# Recognition of a ChrR-like cupin by a helical minibinder

A phenylalanine lay on a strand of the target, its aromatic ring within reach of an approaching helix. It belonged to a ChrR-like cupin domain-containing protein from Sphingomonadaceae, in a site that combined nonpolar strand residues with charged loops and a pair of helical glutamates.

Target sequence: MKHKDIFARDIEWIAGDEGVRFAQFLLDPNDAEESPAVILAKFEPGEEIHPHTHACNYLEYIVQGSQKVGKINFEAGDVRWAAAGTGYGPIKIGLEGCTVLIVFETASKSAPILLGKARGLAAAAQ

Starting binder, 63 residues: NKWFEKWKEASAKAVEKAYIERGKGEAEAKKAARRIKRKMEDEKREIEAKYYGNDAEVEEVAQ

The binder's first helix laid W7 and A10 against that phenylalanine, target F22, while its second ran past target E33, E34 and the loop around S108. All structures and binding effects described here were predicted by computation, and none was measured in an experiment. In each round, a script made replacements in the best design so far, called the parent sequence.

## Round 1: Y19->A and E59->L

Binder Y19 rested against target A32 and E33 and hydrogen-bonded to the latter, while loop residue E59 had no lasting partner. Replacing both was predicted to weaken binding. A19 lost the tyrosine's contacts, and L59 reached target L115. The new nonpolar contact may have been too little compensation, although the two effects were not separated.

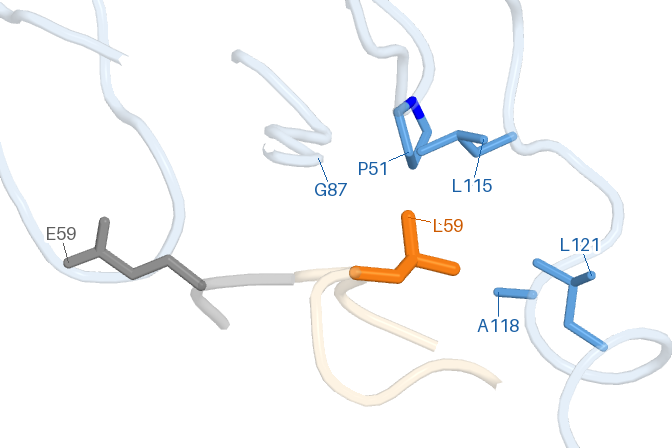
E59->L near target G87, L115 and A118, with the old binder overlaid on the new pose, the old side chain gray, the new one orange and target residues blue. Here and below, any dashes link polar atoms that lie close in one sampled model; the discussion ignores those that don't recur across predictions.

## Round 2: A32->N and E43->Q

On the binder's second helix, A32 grazed target E33, and E43 lay against target K109. The pair of replacements was predicted to weaken binding greatly. No reliable bound arrangement emerged, so there were no new contacts to interpret. Crowding near target E33 and loss of a negative charge beside the lysine were both possible causes.

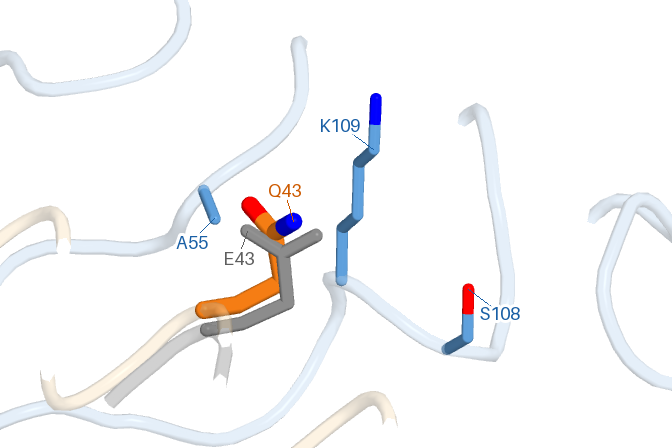
E43->Q beside target A55, S108 and K109.

## Round 3: Y52->H and E59->N

Binder Y52, late in the second helix, leaned on target R119, whereas E59 had no stable contact. Predicted binding was essentially unchanged, and the parent sequence was kept. H52 hydrogen-bonded to R119, and N59 brushed target T86 and G87. Packing had apparently been traded for a polar interaction of similar worth.

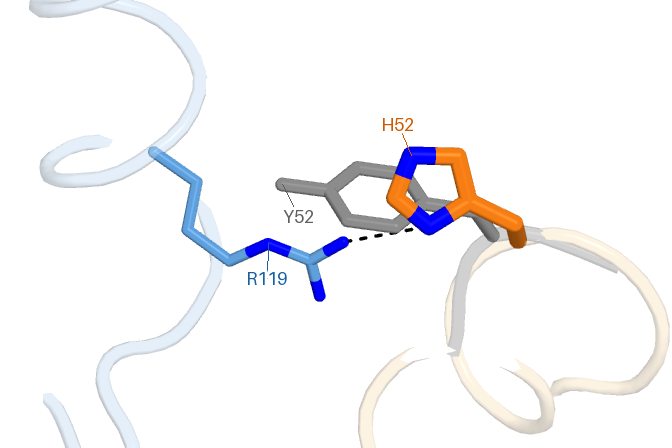
Y52->H beside target R119.

## Round 4: E21->L

E21, on the binder's first helix, touched target M1 and formed a salt bridge with target K4. This single replacement was predicted to weaken binding sharply. Leucine preserved the contact with M1 but could not pair with the lysine. Although binder K17 moved away from K4 and bridged to target E12, the result suggested that the negative charge at position 21 mattered more.

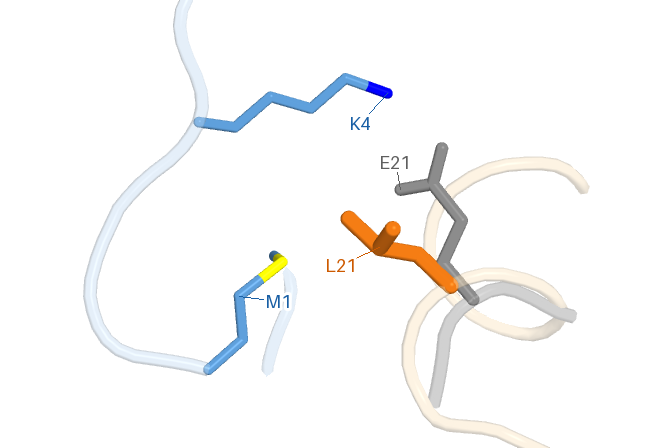
E21->L with target M1 and K4.

## Round 5: K39->V and E59->N

From the second helix, binder K39 made a salt bridge with target E34 and lay against S108; E59 had no regular partner. Together the replacements were predicted to weaken binding severely. V39 retained only S108, N59 found no steady contact, and the binder shifted, losing the hydrogen bond from Y19 to target E33. Since E59->N had been tolerated in round 3, the broken salt bridge was the likelier cause.

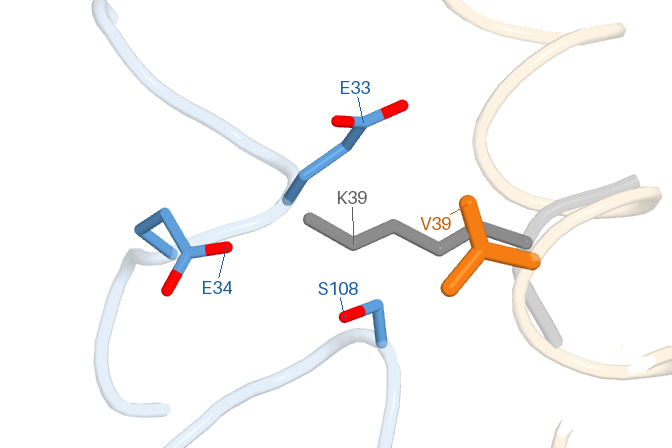
K39->V with target E33, E34 and S108.

## Round 6: D55->E

Binder D55 sat in a loop with no persistent target contact. Lengthening it left predicted binding about level, and the replacement was not retained. E55 was equally unengaged, as might be expected of a change that preserved charge outside the interface.

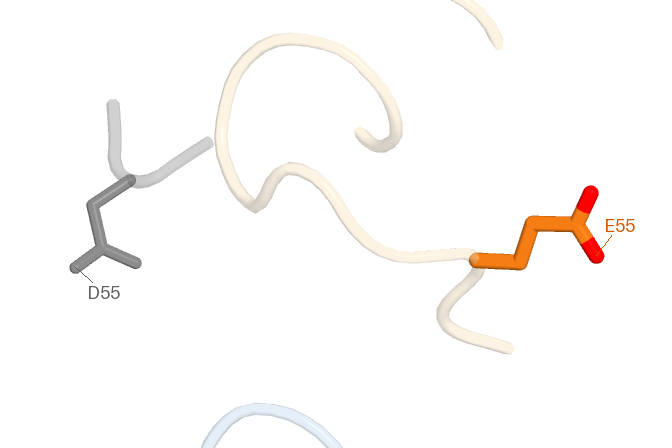
D55->E, with the old binder overlaid on the new pose and no target residue near enough to draw.

## Round 7: V15->K

Binder V15, on the first helix, met the small side chain of target A32. Lysine here was predicted to weaken binding by a wide margin, and the complex could not be modelled with confidence. A long, charged side chain probably fitted poorly into a close nonpolar contact, even with the target's glutamates nearby.

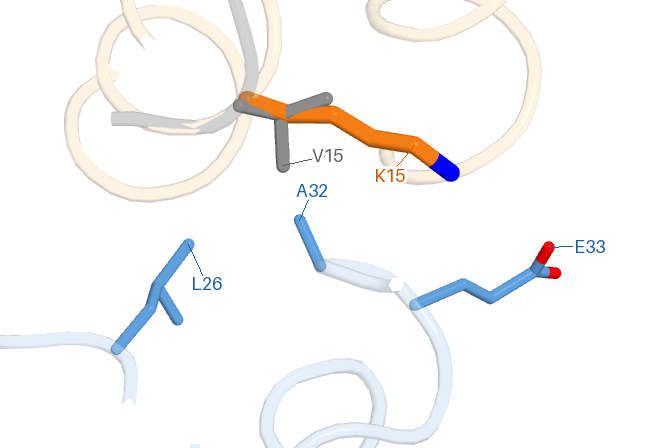
V15->K among target L26, A32 and E33.

## Round 8: W3->M and K6->I

Early in the first helix, binder W3 touched target D17, I49, H52 and P112, and its backbone hydrogen-bonded to D17. Binder K6 lay against target G16 and hydrogen-bonded to the backbone of A15. The double replacement was predicted to strengthen binding, and this design became the parent sequence.

The binder settled into a shifted position, with M3 against target G16, D17, V20 and F22, and I6 against G16 and F22. Binder I36 also gained target A107 and S108. Flexible methionine and branched isoleucine plausibly completed a nonpolar cover over the F22 ring, although neither could be credited alone.

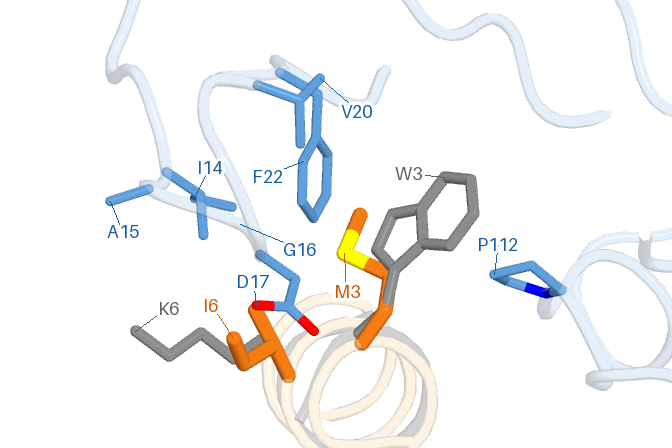
W3->M and K6->I with target G16, D17, V20 and F22.

## Round 9: M3->K and M40->N

The newly installed M3 covered the patch around target V20 and F22, while binder M40, on the second helix, touched target S108. Exchanging both methionines was predicted to weaken binding drastically. The binder could no longer be placed reliably. Burying a charge on the nonpolar patch would have been costly, but the shorter, polar N40 might also have contributed.

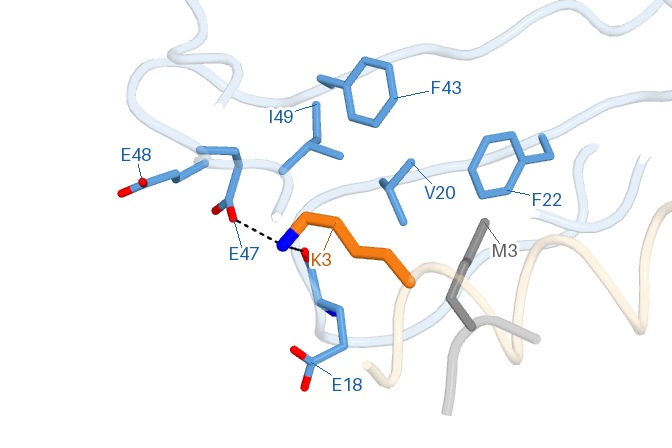
M3->K near target E18, V20, F22 and I49.

## Round 10: A14->L

Binder A14, midway along the first helix, touched target L26. The larger side chain made no appreciable difference to predicted binding, so the parent sequence stood. L14 spread across target Q24, F25 and L26, but binder V15 lost target E33, and binder I36 lost A107 and S108. The local gain seemed to be offset elsewhere.

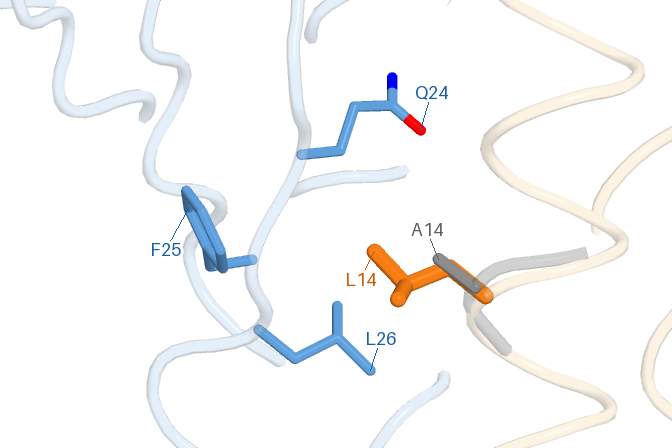
A14->L against target Q24, F25 and L26.

## Round 11: Y19->V and I36->L

Binder Y19 contacted target A32 and hydrogen-bonded to E33, while I36, on the second helix, lay among target E33, A107 and S108. These replacements were predicted to weaken binding. V19 made no lasting contact, and L36 kept E33 and S108 but lost A107. As in round 1, a short residue at position 19 apparently could not match tyrosine's reach and hydroxyl group, though a second replacement clouded both comparisons.

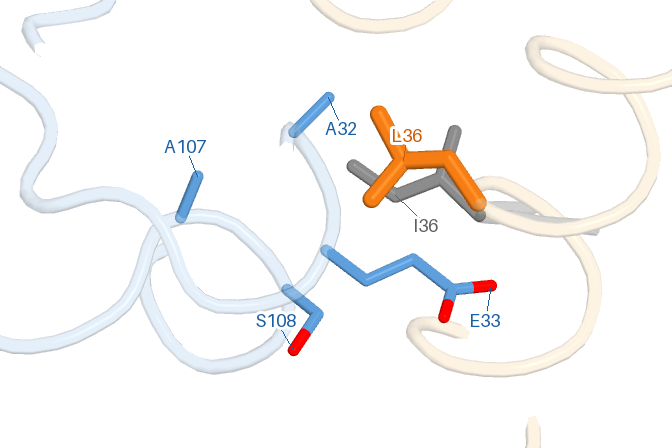
I36->L among target A32, E33, A107 and S108.

## Round 12: R35->K and K44->N

On the second helix, binder R35 formed a salt bridge with target E33, and K44 rested on target I113. A large weakening of binding was predicted, with no dependable structure to explain it. Lysine retained the charge but lacked arginine's broad hydrogen-bonding group, and asparagine lacked lysine's long hydrocarbon stem. Either difference could have mattered.

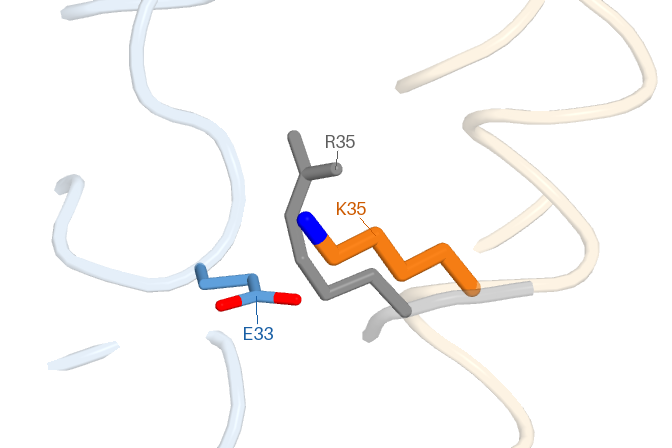
R35->K beside target E33.

## Round 13: I6->T and E21->H

Binder I6 lay over target G16 and F22, and binder E21 paired with target K4. Changing the two was predicted to weaken binding. T6 held F22 but lost G16, while H21 touched target M1 and made no salt bridge. The missing charge pair echoed round 4, and a smaller, more polar neighbour for F22 may have added to the cost.

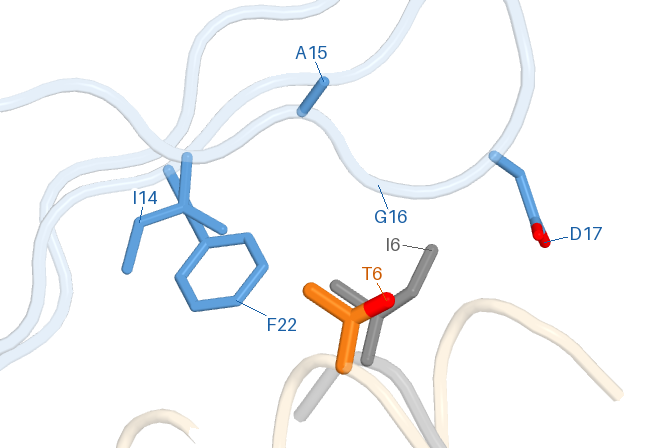
I6->T with target I14, G16 and F22.

## Round 14: E21->W and Y51->L

In the parent sequence, E21 bridged to target K4, while Y51, on the second helix, touched target L115 and hydrogen-bonded to the backbone of G85. Binding was predicted to weaken with these replacements. W21 spread over target M1, K4, I6 and P29, and L51 kept L115 without the hydrogen bond. Broader packing apparently did not repay the loss of the polar interactions, whose separate shares remained unknown.

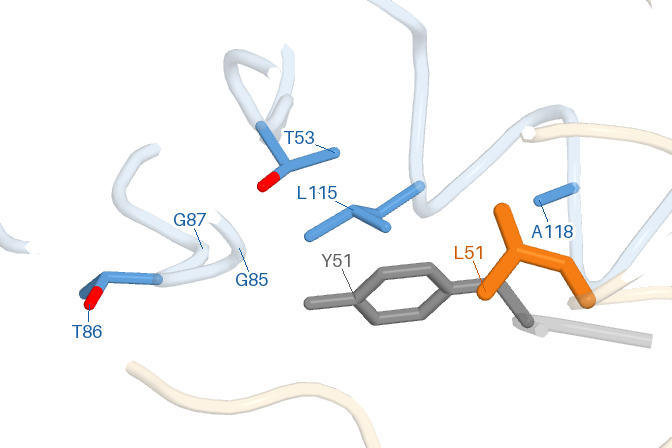
Y51->L near target T53, G85 and L115.

## Round 15: N1->S

The binder's first residue, N1, rested against target L114. Serine was predicted to strengthen binding and was carried into the parent sequence. S1 kept the L114 contact and added a hydrogen bond to target D17. That bond plausibly secured the end of the chain, outweighing a few contacts lost elsewhere, including the backbone hydrogen bond from binder S11 to target Q24.

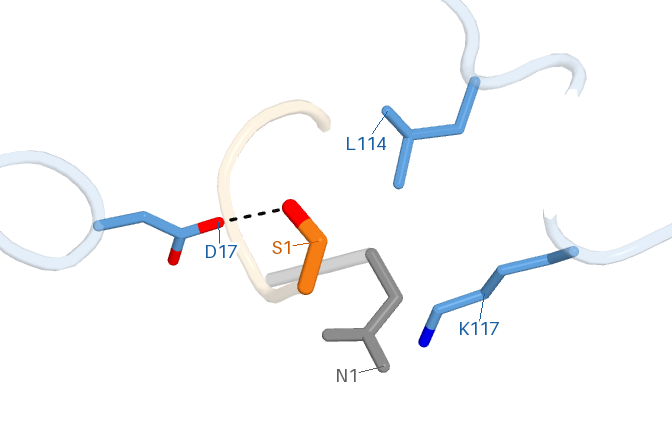
N1->S with target D17, L114 and K117.

## Round 16: W7->H and A14->L

Binder W7 nestled among target F22, I39, F104, S110, A111 and P112 and hydrogen-bonded to S110; binder A14 touched target L26. The combination was predicted to weaken binding and was not kept. H7 retained F22, A111 and P112 but lost I39, F104 and S110, while L14 again spanned target Q24 to L26. Because A14->L alone had been neutral in round 10, the likely cause was that histidine left the tryptophan's pocket partly empty.

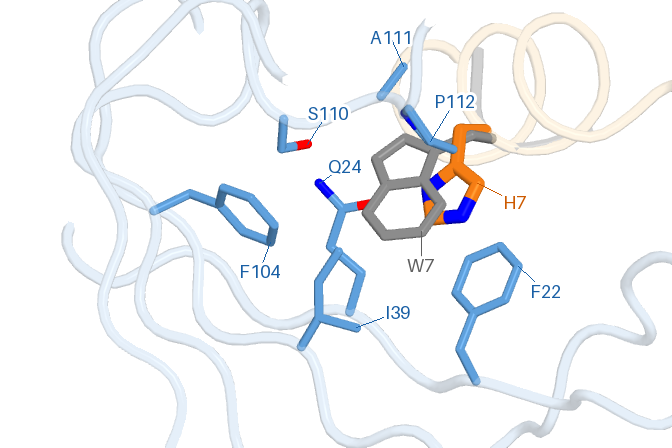
W7->H among target F22, I39, F104, S110 and P112.

## The resulting design

The best design came from round 15 and carried N1->S, W3->M and K6->I. Together these were predicted to strengthen binding greatly over the start, and the interface was modelled with confidence.

Final sequence: SKMFEIWKEASAKAVEKAYIERGKGEAEAKKAARRIKRKMEDEKREIEAKYYGNDAEVEEVAQ

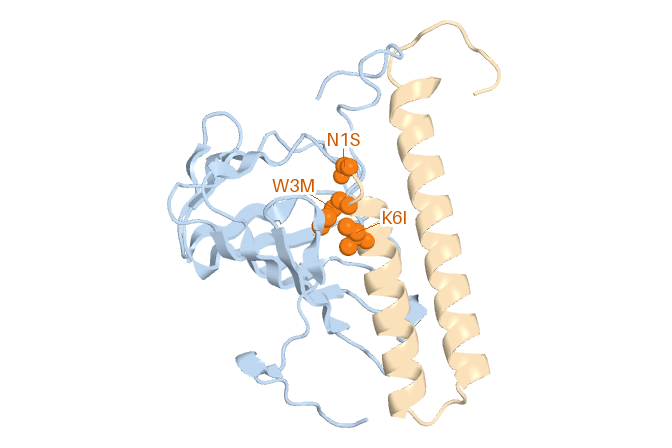
The whole final complex, with the target pale blue, the binder pale orange and the side chains that differ from the start as orange spheres.

## What the predictions favored

The predictions favored a nonpolar cluster around target F22: tryptophan at binder position 7, reaching to target I39 and F104, supported by methionine at 3 and isoleucine at 6. Serine at position 1 suited target D17, and a compact nonpolar residue at 15 suited target A32.

Beyond that cluster, they favored complementary charges, with binder E21 facing target K4, K39 facing target E34 and, less certainly, R35 facing target E33. Hydrogen-bonding tyrosines at binder positions 19 and 51 also appeared worth keeping, although they were changed only alongside other residues. Positions 14, 52, 55 and 59 showed some tolerance.

The changes to avoid, on these predictions, were putting lysine into nonpolar contacts, shrinking the tryptophan at position 7, and giving up a salt bridge in exchange for more packing.